The target is a phage protein from an unclassified Hydrogenobaculum.

Target sequence: MEKLELPKDIKDKILATCVNKVLCLEAMKYVYLVKKDDGTLDVAEEFDNIDYHALWFVVLSVVNKARRLLRGESIEDI

Starting antibody Fv (heavy chain H: and light chain L:, each numbered sequentially): VH: QVQLVQSGAEVKKPGASVKVSCKASGYSFTDYVISWVRQAPGQGLEWMGVILSSGTTFYAQKLQGRVTMTTDTSTSTAYMELRSLRSDDTAVYYCARTVFQIFNVWGQGTTVTVSS VL: DIQMTQSPSSLSASVGDRVTITCRASEDIDILLSWYQQKPGKAPKLLIYAADKLQTGVPSRFSGSGSGTDFTLTISSLQPEDFATYYCQQFNNETTFGQGTKLEIK

Here is the predicted structure of the unmutated complex.
Amino acid sequence: MEKLELPKDIKDKILATCVNKVLCLEAMKYVYLVKKDDGTLDVAEEFDNIDYHALWFVVLSVVNKARRLLRGESIEDI
Amino acid sequence: QVQLVQSGAEVKKPGASVKVSCKASGYSFTDYVISWVRQAPGQGLEWMGVILSSGTTFYAQKLQGRVTMTTDTSTSTAYMELRSLRSDDTAVYYCARTVFQIFNVWGQGTTVTVSS
Amino acid sequence: DIQMTQSPSSLSASVGDRVTITCRASEDIDILLSWYQQKPGKAPKLLIYAADKLQTGVPSRFSGSGSGTDFTLTISSLQPEDFATYYCQQFNNETTFGQGTKLEIK
């Protein structure tokens, strides 16, 4: 599967919905797109900070926002 | 050993600027972000801002327009410059390594005294 | 800004006492709260992150609890080296710290 960076427009939309912009931008560096065999896109993450793994839910929040945008939900809904 | 070492104490007059350095060692500098926190004498901690590894900065609202944070990745050093100093900017200035705004490693602090 | 109010502002306790310090947020911050210890003349030291997670190297007598708006730092058996000021920190929005709780040991 090919690993793709989140598009800038998707990043900007996610950031616009974040209460904590810093937390959100930091989490985004672990989130990427995966092109599946059928040509569709999915969202994945690679959070690898073993010392602070308990903060994985922050990364998952960004994953969920990205998935909702990809399936056509608006900024207001995420 | 992870360590942040800051530049020495400064004495400044009102209206001047100060630039504090924070040299990192013992970790991959670009994998973490640096926050700056200050503490006026006898007072609590006040967050000043953060610089991400991308160079993107976020500053505390009350300091917007007076503060600049930068990094030099070739020397693993972060910088904080505060302009148009006032007497109420007298404080100890800390840099801290940050993970999701958790300040897990702190510099030793730099005392900045602003007096006429 | 989210305001963080600590209670008490100061306290005295004896070695071996159970000490409880509280932190209240002006709005729901989920578990996005950390606790720091600062000894006179020293930089702060991280104790607890994400409300209840103990930082590596911190003694197990320290614990954190809470979610939403009310949070507690507990020292189960106070030691002489625990003389310090304690700060809570929220990071649900632009970081703010509580005003601090000064702990003096009799």
């Amino acid at each position: 599967m090919e690993k793709l960076e989140l598009p800038k427009d998707i990043k900007d939309k996610i950031l616009a919905t974040c209460v904590n912009k810093v937390l959100c931008l930091e989490a985004m560096k672990y989130v990427y797109l995966v092109k599946k065999d059928d040509g569709t896109l999915d969202v994945a993450e690679e959070f690898d900070n073993i010392d602070y793994h308990a903060l994985w839910f922050v990364v998952l929040s960004v994953v969920n926002k990205a998935r909702r945008l990809l399936r056509g939900e608006s900024i207001e809904d995420i | 050993q992870v360590q942040l070492v800051q530049s020495g104490a400064e004495v400044k007059k009102p209206g001047a600027s100060v630039k504090v350095s924070c040299k990192a060692s013992g970790y991959s500098f670009t994998d973490y972000v640096i926050s700056w926190v200050r503490q006026a004498p006898g007072q609590g901690l006040e967050w000043m801002g953060v610089i991400l590894s991308s160079g993107t900065t976020f500053y505390a609202q009350k300091l917007q327009g007076r503060v600049t944070m930068t990094t030099d990745t070739s020397t693993s050093t972060a910088y904080m410059e505060l302009r148009s100093l006032r007497s109420d900017d007298t404080a100890v200035y800390y840099c801290a390594r940050t993970v999701f705004q958790i300040f897990n490693v702190w510099g030793q602090g730099t005392t900045v005294t602003v007096s006429s | 800004d989210i305001q963080m109010t600590q209670s008490p502002s100061s306290l005295s306790a004896s070695v071996g006492d159970r000490v409880t310090i509280t932190c209240r947020a002006s709005e729901d911050i989920d578990i996005l709260l950390s606790w720091y210890q600062q000894k006179p003349g020293k930089a702060p030291k991280l104790l607890i992150y994400a409300a209840d997670k103990l930082q590596t190297g911190v003694p197990s007598r320290f614990s954190g609890s809470g979610s939403g708006t009310d949070f507690t730092l507990t020292i189960s058996s106070l030691q002489p080296e625990d003389f310090a000021t304690y700060y809570c920190q929220q990071f649900n929005n632009e970081t703010t710290f509580g005003q601090g709780t000064k702990l003096e040991i009799k």

All structures and binding effects here are predictions from modelled interfaces, not measurements.

How does H:Phe100Leu/H:Asn104Gly/L:Lys53Phe compare with the starting design?

Result: It ranks about the same and is not kept. In CDR-H3, H:Leu100 retains much of the ring's packing but misses target Tyr30 and Val59, while H:Gly104 gives up a hydrogen bond to target Tyr52. L:Phe53 lies against target Ala54, as the lysine did. Gains and losses may be cancelling.

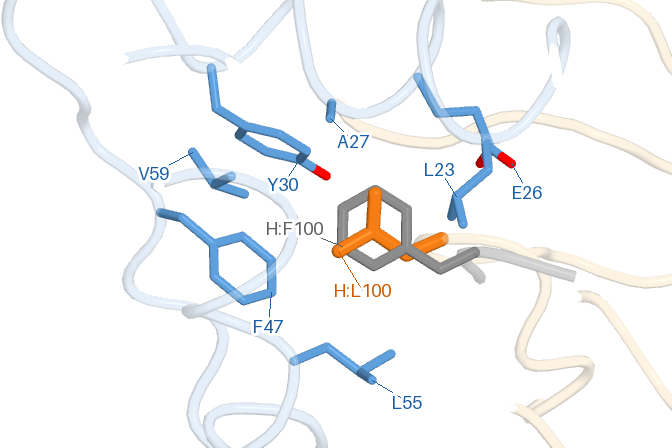
H:Phe100Leu near target Leu23, Tyr30, Phe47 and Val59, with the old side chain gray, the new one orange and the target blue, as in every close-up. Here and below, any dashes link polar atoms that lie close in one sampled model; the text follows the consensus of the predictions, so the two can differ.

What does H:Asn104Gly do alone?

Result: The variant ranks higher and becomes the working design. Asparagine packed against and hydrogen-bonded to target Tyr52. Glycine hardly reaches it, but L:Leu46 now meets that ring. Removing the side chain may let the tyrosine settle better between the antibody chains.

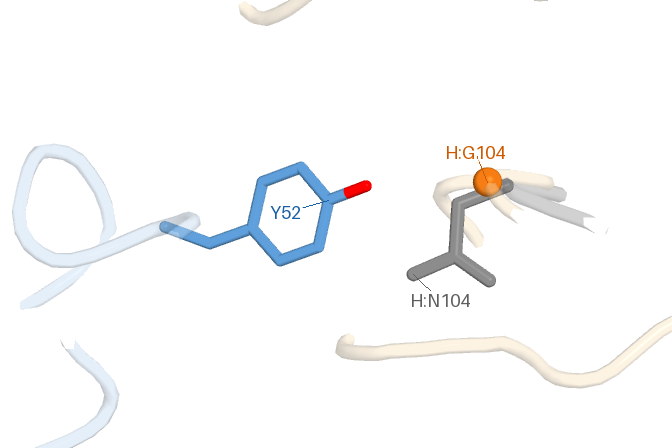
H:Asn104Gly beside target Tyr52.

How does H:Val99Asp/L:Tyr49Leu/L:Ala50Asp fare?

Result: It scores far below the working design, with no reliable binding mode predicted. H:Val99 and framework residue L:Tyr49 both rested against target Tyr52, the latter also hydrogen-bonding to the backbone of target Asp51. L:Ala50 grazed target Leu55. Burying carboxylates beside these greasy side chains is probably costly, though the lost tyrosine could also matter.

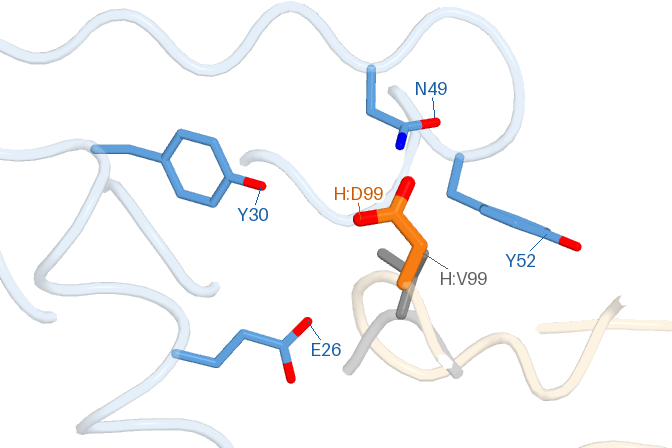
H:Val99Asp, overlaid on the earlier pose, with target Glu26, Tyr30, Asn49 and Tyr52.

What follows from H:Ile102Gly in CDR-H3?

Result: The variant ranks far lower and cannot be placed confidently on the target. Isoleucine covered target Tyr52 and Leu55. Glycine probably leaves a hydrophobic cavity and may loosen the loop.

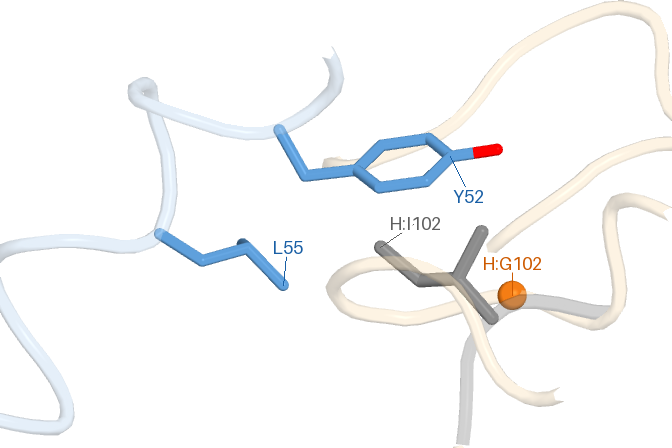
H:Ile102Gly, overlaid on the earlier pose, with target Tyr52 and Leu55.

Where does H:Thr56Ser/L:Lys53Ser/L:Phe91His rank?

Result: Far lower, and its placement is uncertain. H:Thr56 only brushed target Leu25, and L:Lys53 lay against target Ala54. L:Phe91, in CDR-L3, packed against target Leu23 and made a backbone hydrogen bond to target Asn20. The more polar histidine may suit that leucine poorly, but its effect is not isolated.

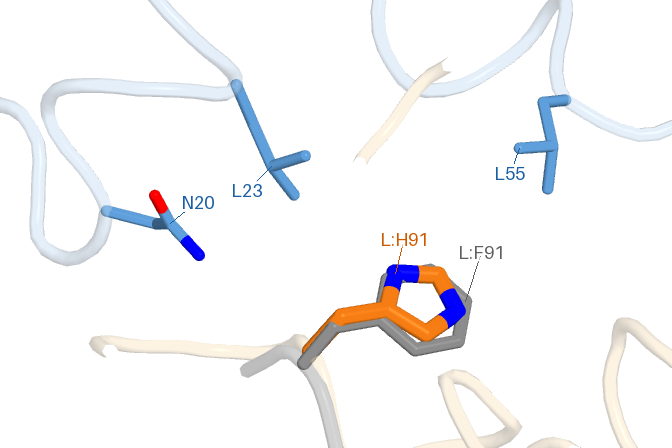
L:Phe91His, overlaid on the earlier pose, with target Asn20, Leu23 and Leu55.

What is the effect of L:Leu32Phe in CDR-L1?

Result: This variant scores above the working design and replaces it. Leucine touched target Phe57, whereas phenylalanine also reaches target Leu23 and Val58. The broader ring seems to bridge hydrophobic patches on neighboring helices. Elsewhere, H:Leu52 gains contact with target Glu26, and H:Asp31 loses a backbone hydrogen bond to target Lys29.

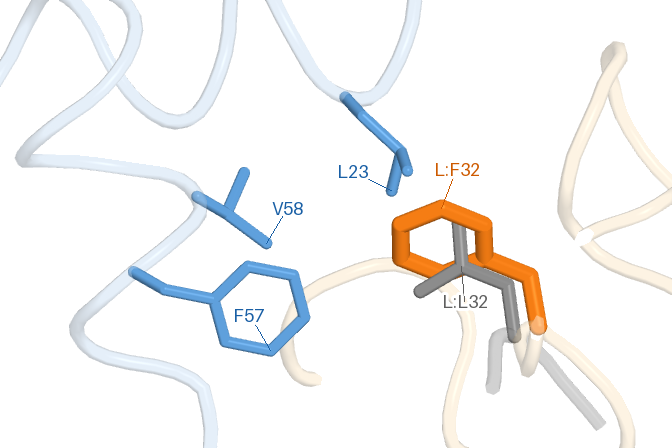
L:Leu32Phe with target Leu23, Phe57 and Val58.

How does L:Ala50Ile/L:Lys53Phe/L:Asn92Tyr compare?

Result: It ranks higher, and all three mutations enter the working design. In CDR-L2, L:Ile50 fits against target Ala54, Leu55 and Phe57, where alanine only skimmed Leu55, and L:Phe53 keeps the Ala54 contact. L:Tyr92 trades a backbone hydrogen bond to target Asn20 for packing against target Val19. Although L:Ile31 loses its hold on target Phe57, greater nonpolar coverage plausibly explains the gain, which belongs to the set as a whole.

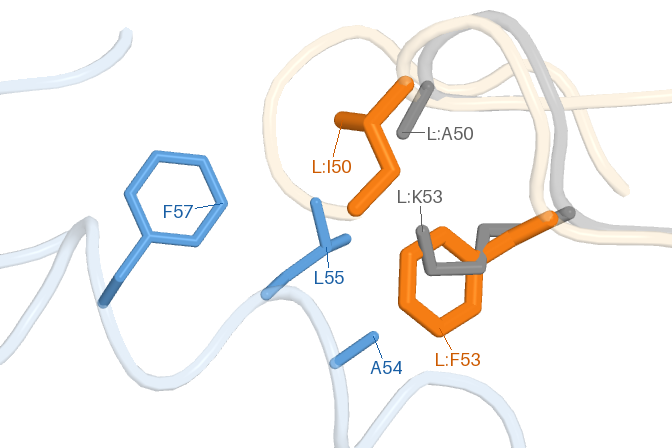
L:Ala50Ile and L:Lys53Phe with target Ala54, Leu55 and Phe57.

What happens with H:Tyr32Asn/H:Val33Ala/L:Ile31Leu?

Result: The variant ranks lower. In CDR-H1, H:Tyr32 hydrogen-bonded to target Asn49 and H:Val33 leaned on target Glu26, and their shorter replacements make no lasting contact. L:Leu31 loses a marginal touch on target Phe57. The backbone hydrogen bond between H:Phe100 and target Glu26 also disappears, suggesting that the disturbance spreads into CDR-H3.

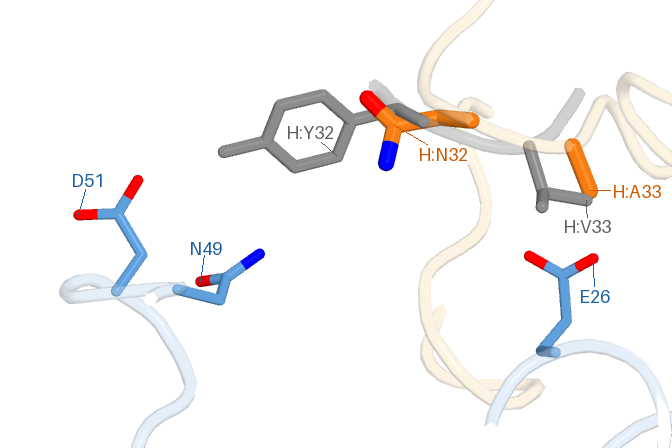
H:Tyr32Asn and H:Val33Ala with target Glu26, Asn49 and Asp51.

How does H:Phe100Ile/H:Gly104Asn/L:Phe53Ile do?

Result: It scores far below the working design and yields no dependable complex. H:Phe100 filled a pocket lined by target Leu23, Glu26, Ala27, Tyr30, Phe47, Leu55, Val58 and Val59, which a shorter, branched isoleucine may fill badly. The variant also undoes the favorable glycine beside target Tyr52 and removes the ring beside target Ala54, so the cause may be shared.

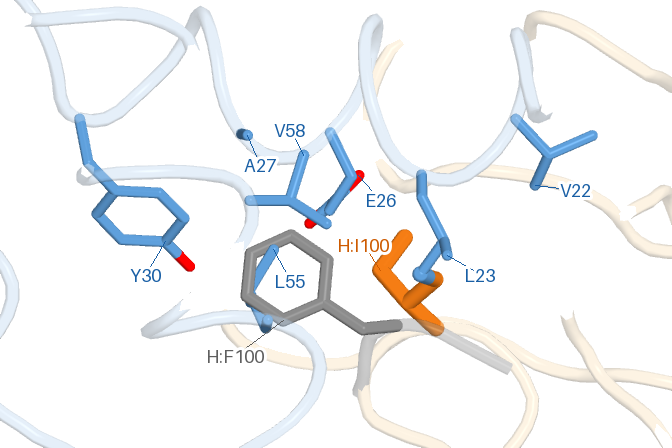
H:Phe100Ile with target Leu23, Glu26, Tyr30, Leu55 and Val58.

What does H:Asp31Tyr do in CDR-H1?

Result: The ranking is essentially unchanged, and aspartate stays. Both residues form a backbone hydrogen bond with target Lys29, and tyrosine adds packing against target Tyr30. That extra contact brings no clear predicted benefit.

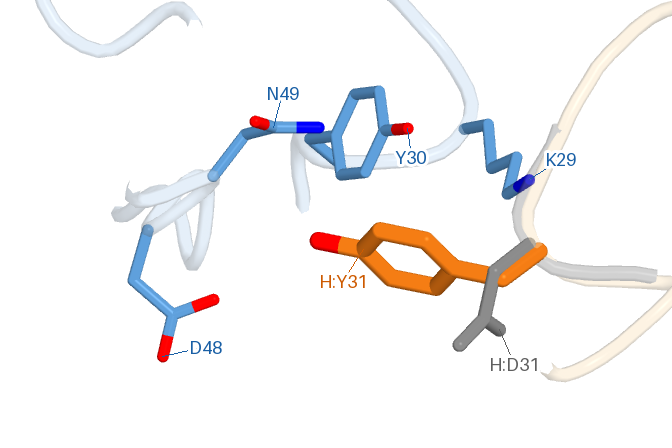
H:Asp31Tyr with target Lys29, Tyr30, Asp48 and Asn49.

How is H:Phe100Tyr received?

Result: It ranks far lower, with no trustworthy fit to the target. Tyrosine adds only a hydroxyl, but the phenylalanine ring was enclosed by target residues including Ala27, Phe47 and Val59. The pocket probably lacks either room or a hydrogen-bonding partner for that group.

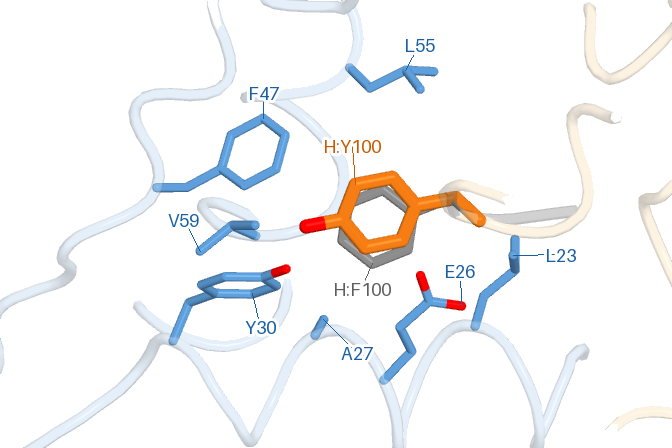
H:Phe100Tyr, overlaid on the earlier pose, with target Ala27, Tyr30, Phe47 and Val59.

Where does H:Tyr32Leu/H:Ile102Leu/L:Tyr92Asn land?

Result: It scores below the working design. H:Leu32 cannot supply the hydrogen bond to target Asn49, and L:Asn92 swaps packing against target Val19 for its former backbone bond to target Asn20. H:Leu102 still covers target Tyr52 and Leu55. H:Asp31 gains a salt bridge to target Lys29, but H:Phe100 loses its backbone bond to target Glu26. The missing tyrosines are plausible causes, though neither is tested alone.

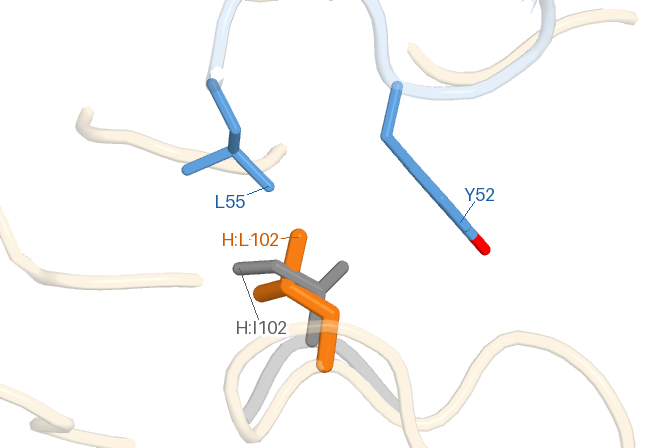
H:Ile102Leu with target Tyr52 and Leu55.

What about H:Ile102Trp?

Result: The variant ranks far lower, and its position on the target is unresolved. The indole is probably too bulky for the space beside target Tyr52 and Leu55. Taken with the glycine result, this suggests a site sized for a medium aliphatic side chain.

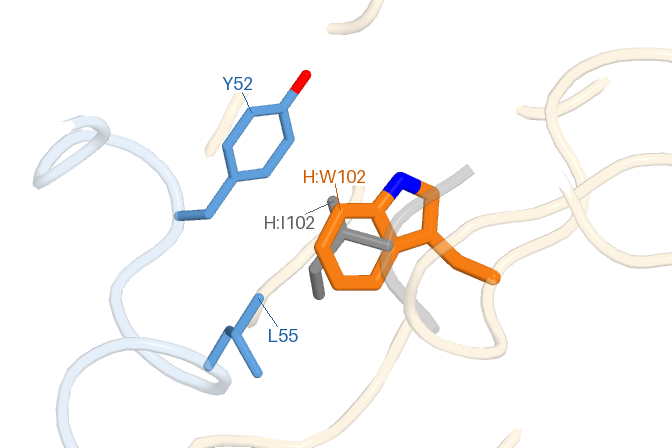
H:Ile102Trp with target Tyr52 and Leu55.

How does L:Asn93Gly in CDR-L3 compare?

Result: It scores level with the working design and is not adopted. Packing against target Val19 gives way to a backbone hydrogen bond with target Asn20, and H:Val99 loses contact with target Phe47. The exchange appears roughly even.

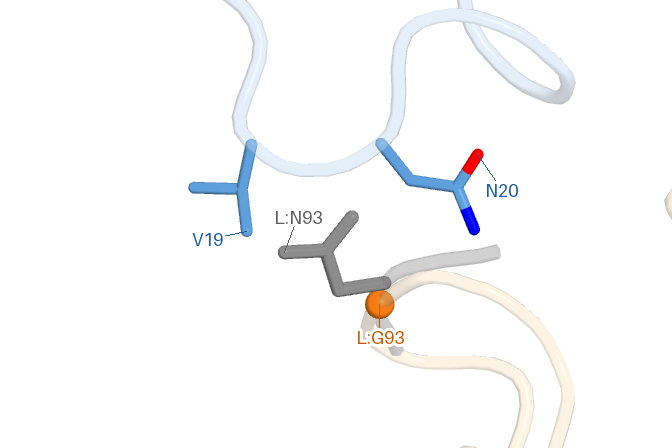
L:Asn93Gly with target Val19 and Asn20.

What comes of H:Phe58Tyr in CDR-H2?

Result: It ranks about the same, so phenylalanine remains. Tyrosine keeps the contacts with target Lys21 and Val22 but loses target Leu25, and H:Val99 again parts from target Phe47. This site tolerates a hydroxyl, perhaps because it is more exposed than the H:Phe100 pocket.

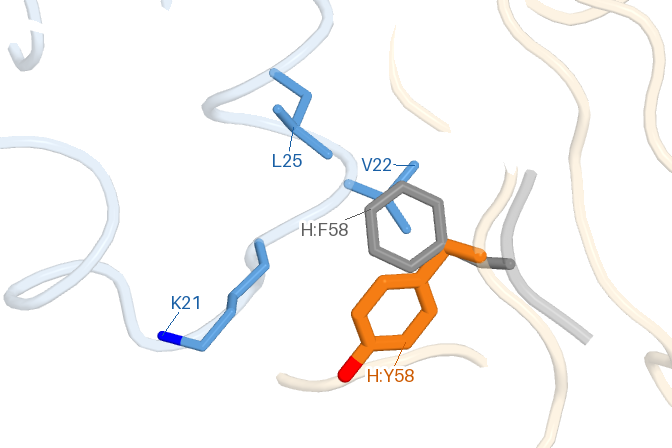
H:Phe58Tyr with target Lys21, Val22 and Leu25.

How does H:Phe100Arg fare?

Result: It scores far below the working design, without a convincing bound arrangement. Although target Glu26 is close, the ring's other neighbors were largely nonpolar, including target Leu23, Phe47 and Leu55. Arginine would probably sacrifice that packing and bury a charge.

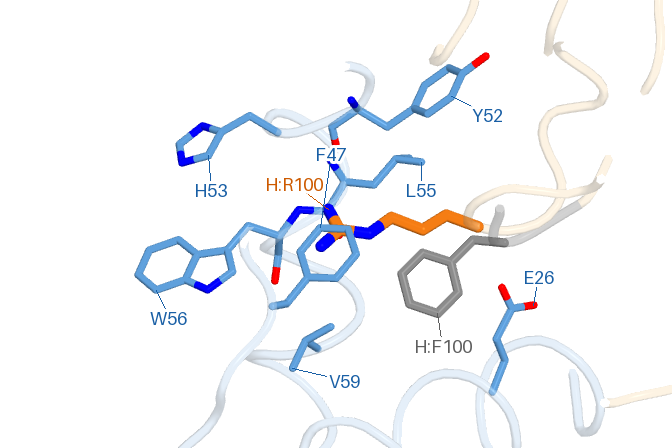
H:Phe100Arg, overlaid on the earlier pose, with target Glu26, Phe47, Leu55 and Val59.

What is the outcome of H:Asp31Tyr/H:Leu52Ile/H:Gly104Leu?

Result: This variant ranks lower. H:Ile52, in CDR-H2, only grazes target Leu25, where leucine packed, and H:Leu104 puts a side chain back against target Tyr52. H:Tyr31 makes no stable contact, and CDR-H1 loses its hydrogen bonds to target Lys29 and Asn49. Since H:Asp31Tyr was neutral alone, the other mutations, or the combination, are the likelier cause.

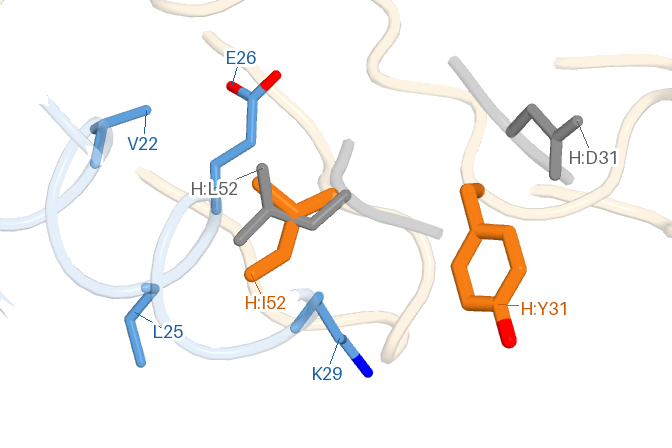
H:Leu52Ile and H:Asp31Tyr with target Val22, Leu25, Glu26 and Lys29.

How does H:Phe100Leu/L:Ile50Ala/L:Phe91Tyr compare?

Result: It ranks far lower. H:Leu100 stays in the pocket but misses target Tyr30, Val58 and Val59. L:Ala50 surrenders the packing against target Ala54, Leu55 and Phe57, and L:Tyr91 keeps the backbone bond to target Asn20 but loses target Leu23. H:Phe100Leu appeared earlier in a neutral variant, so the drop may reflect several hydrophobic patches thinning at once.

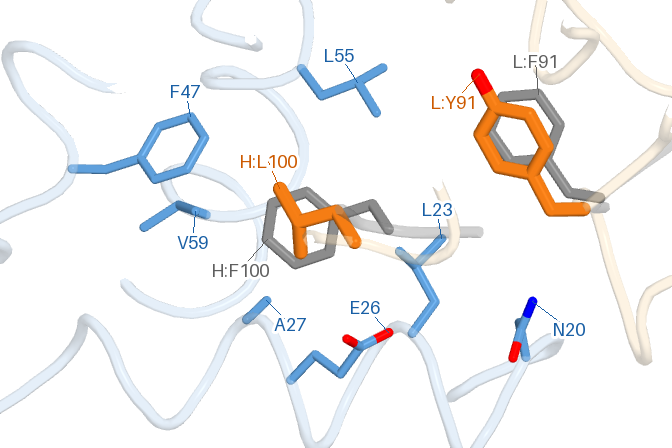
H:Phe100Leu and L:Phe91Tyr with target Asn20, Leu23, Phe47, Leu55 and Val59.

The best design carries H:Asn104Gly/L:Leu32Phe/L:Ala50Ile/L:Lys53Phe/L:Asn92Tyr. It ranks far higher than the start, and its interface is predicted with confidence.

Final sequence: VH: QVQLVQSGAEVKKPGASVKVSCKASGYSFTDYVISWVRQAPGQGLEWMGVILSSGTTFYAQKLQGRVTMTTDTSTSTAYMELRSLRSDDTAVYYCARTVFQIFGVWGQGTTVTVSS VL: DIQMTQSPSSLSASVGDRVTITCRASEDIDIFLSWYQQKPGKAPKLLIYIADFLQTGVPSRFSGSGSGTDFTLTISSLQPEDFATYYCQQFYNETTFGQGTKLEIK

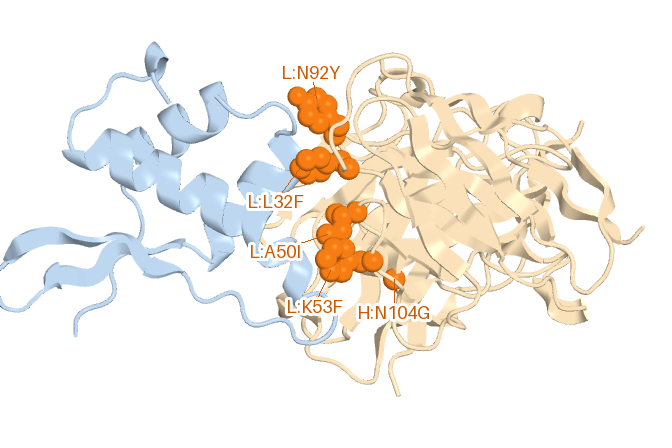
The final complex, with the target pale blue, the binder pale orange and side chains that differ from the start as orange spheres.

Against this target, the predictions favor close hydrophobic packing on the helices, centered on CDR-H3. H:Phe100 fills the pocket around target Leu23, Tyr30, Phe47 and Val59, and H:Ile102 supplies a medium aliphatic side chain beside target Tyr52 and Leu55. That tyrosine is also held by H:Val99, L:Tyr49 and a hydrogen bond from L:Gln55, while glycine is preferred at H:104.

On the light chain, the predictions favor L:Phe32 across target Leu23 and Phe57, along with the combination of L:Ile50, L:Phe53 and L:Tyr92. Variants that alter L:Phe91, H:Tyr32, H:Val33 or H:Leu52 all rank lower, though always alongside other mutations, so keeping these residues is the cautious choice. H:31, H:58 and L:93 tolerate the replacements tried.

The predictions argue against a hydroxyl or positive charge at H:100, against glycine or tryptophan at H:102 and, less certainly, against acidic side chains beside target Tyr52 and Leu55.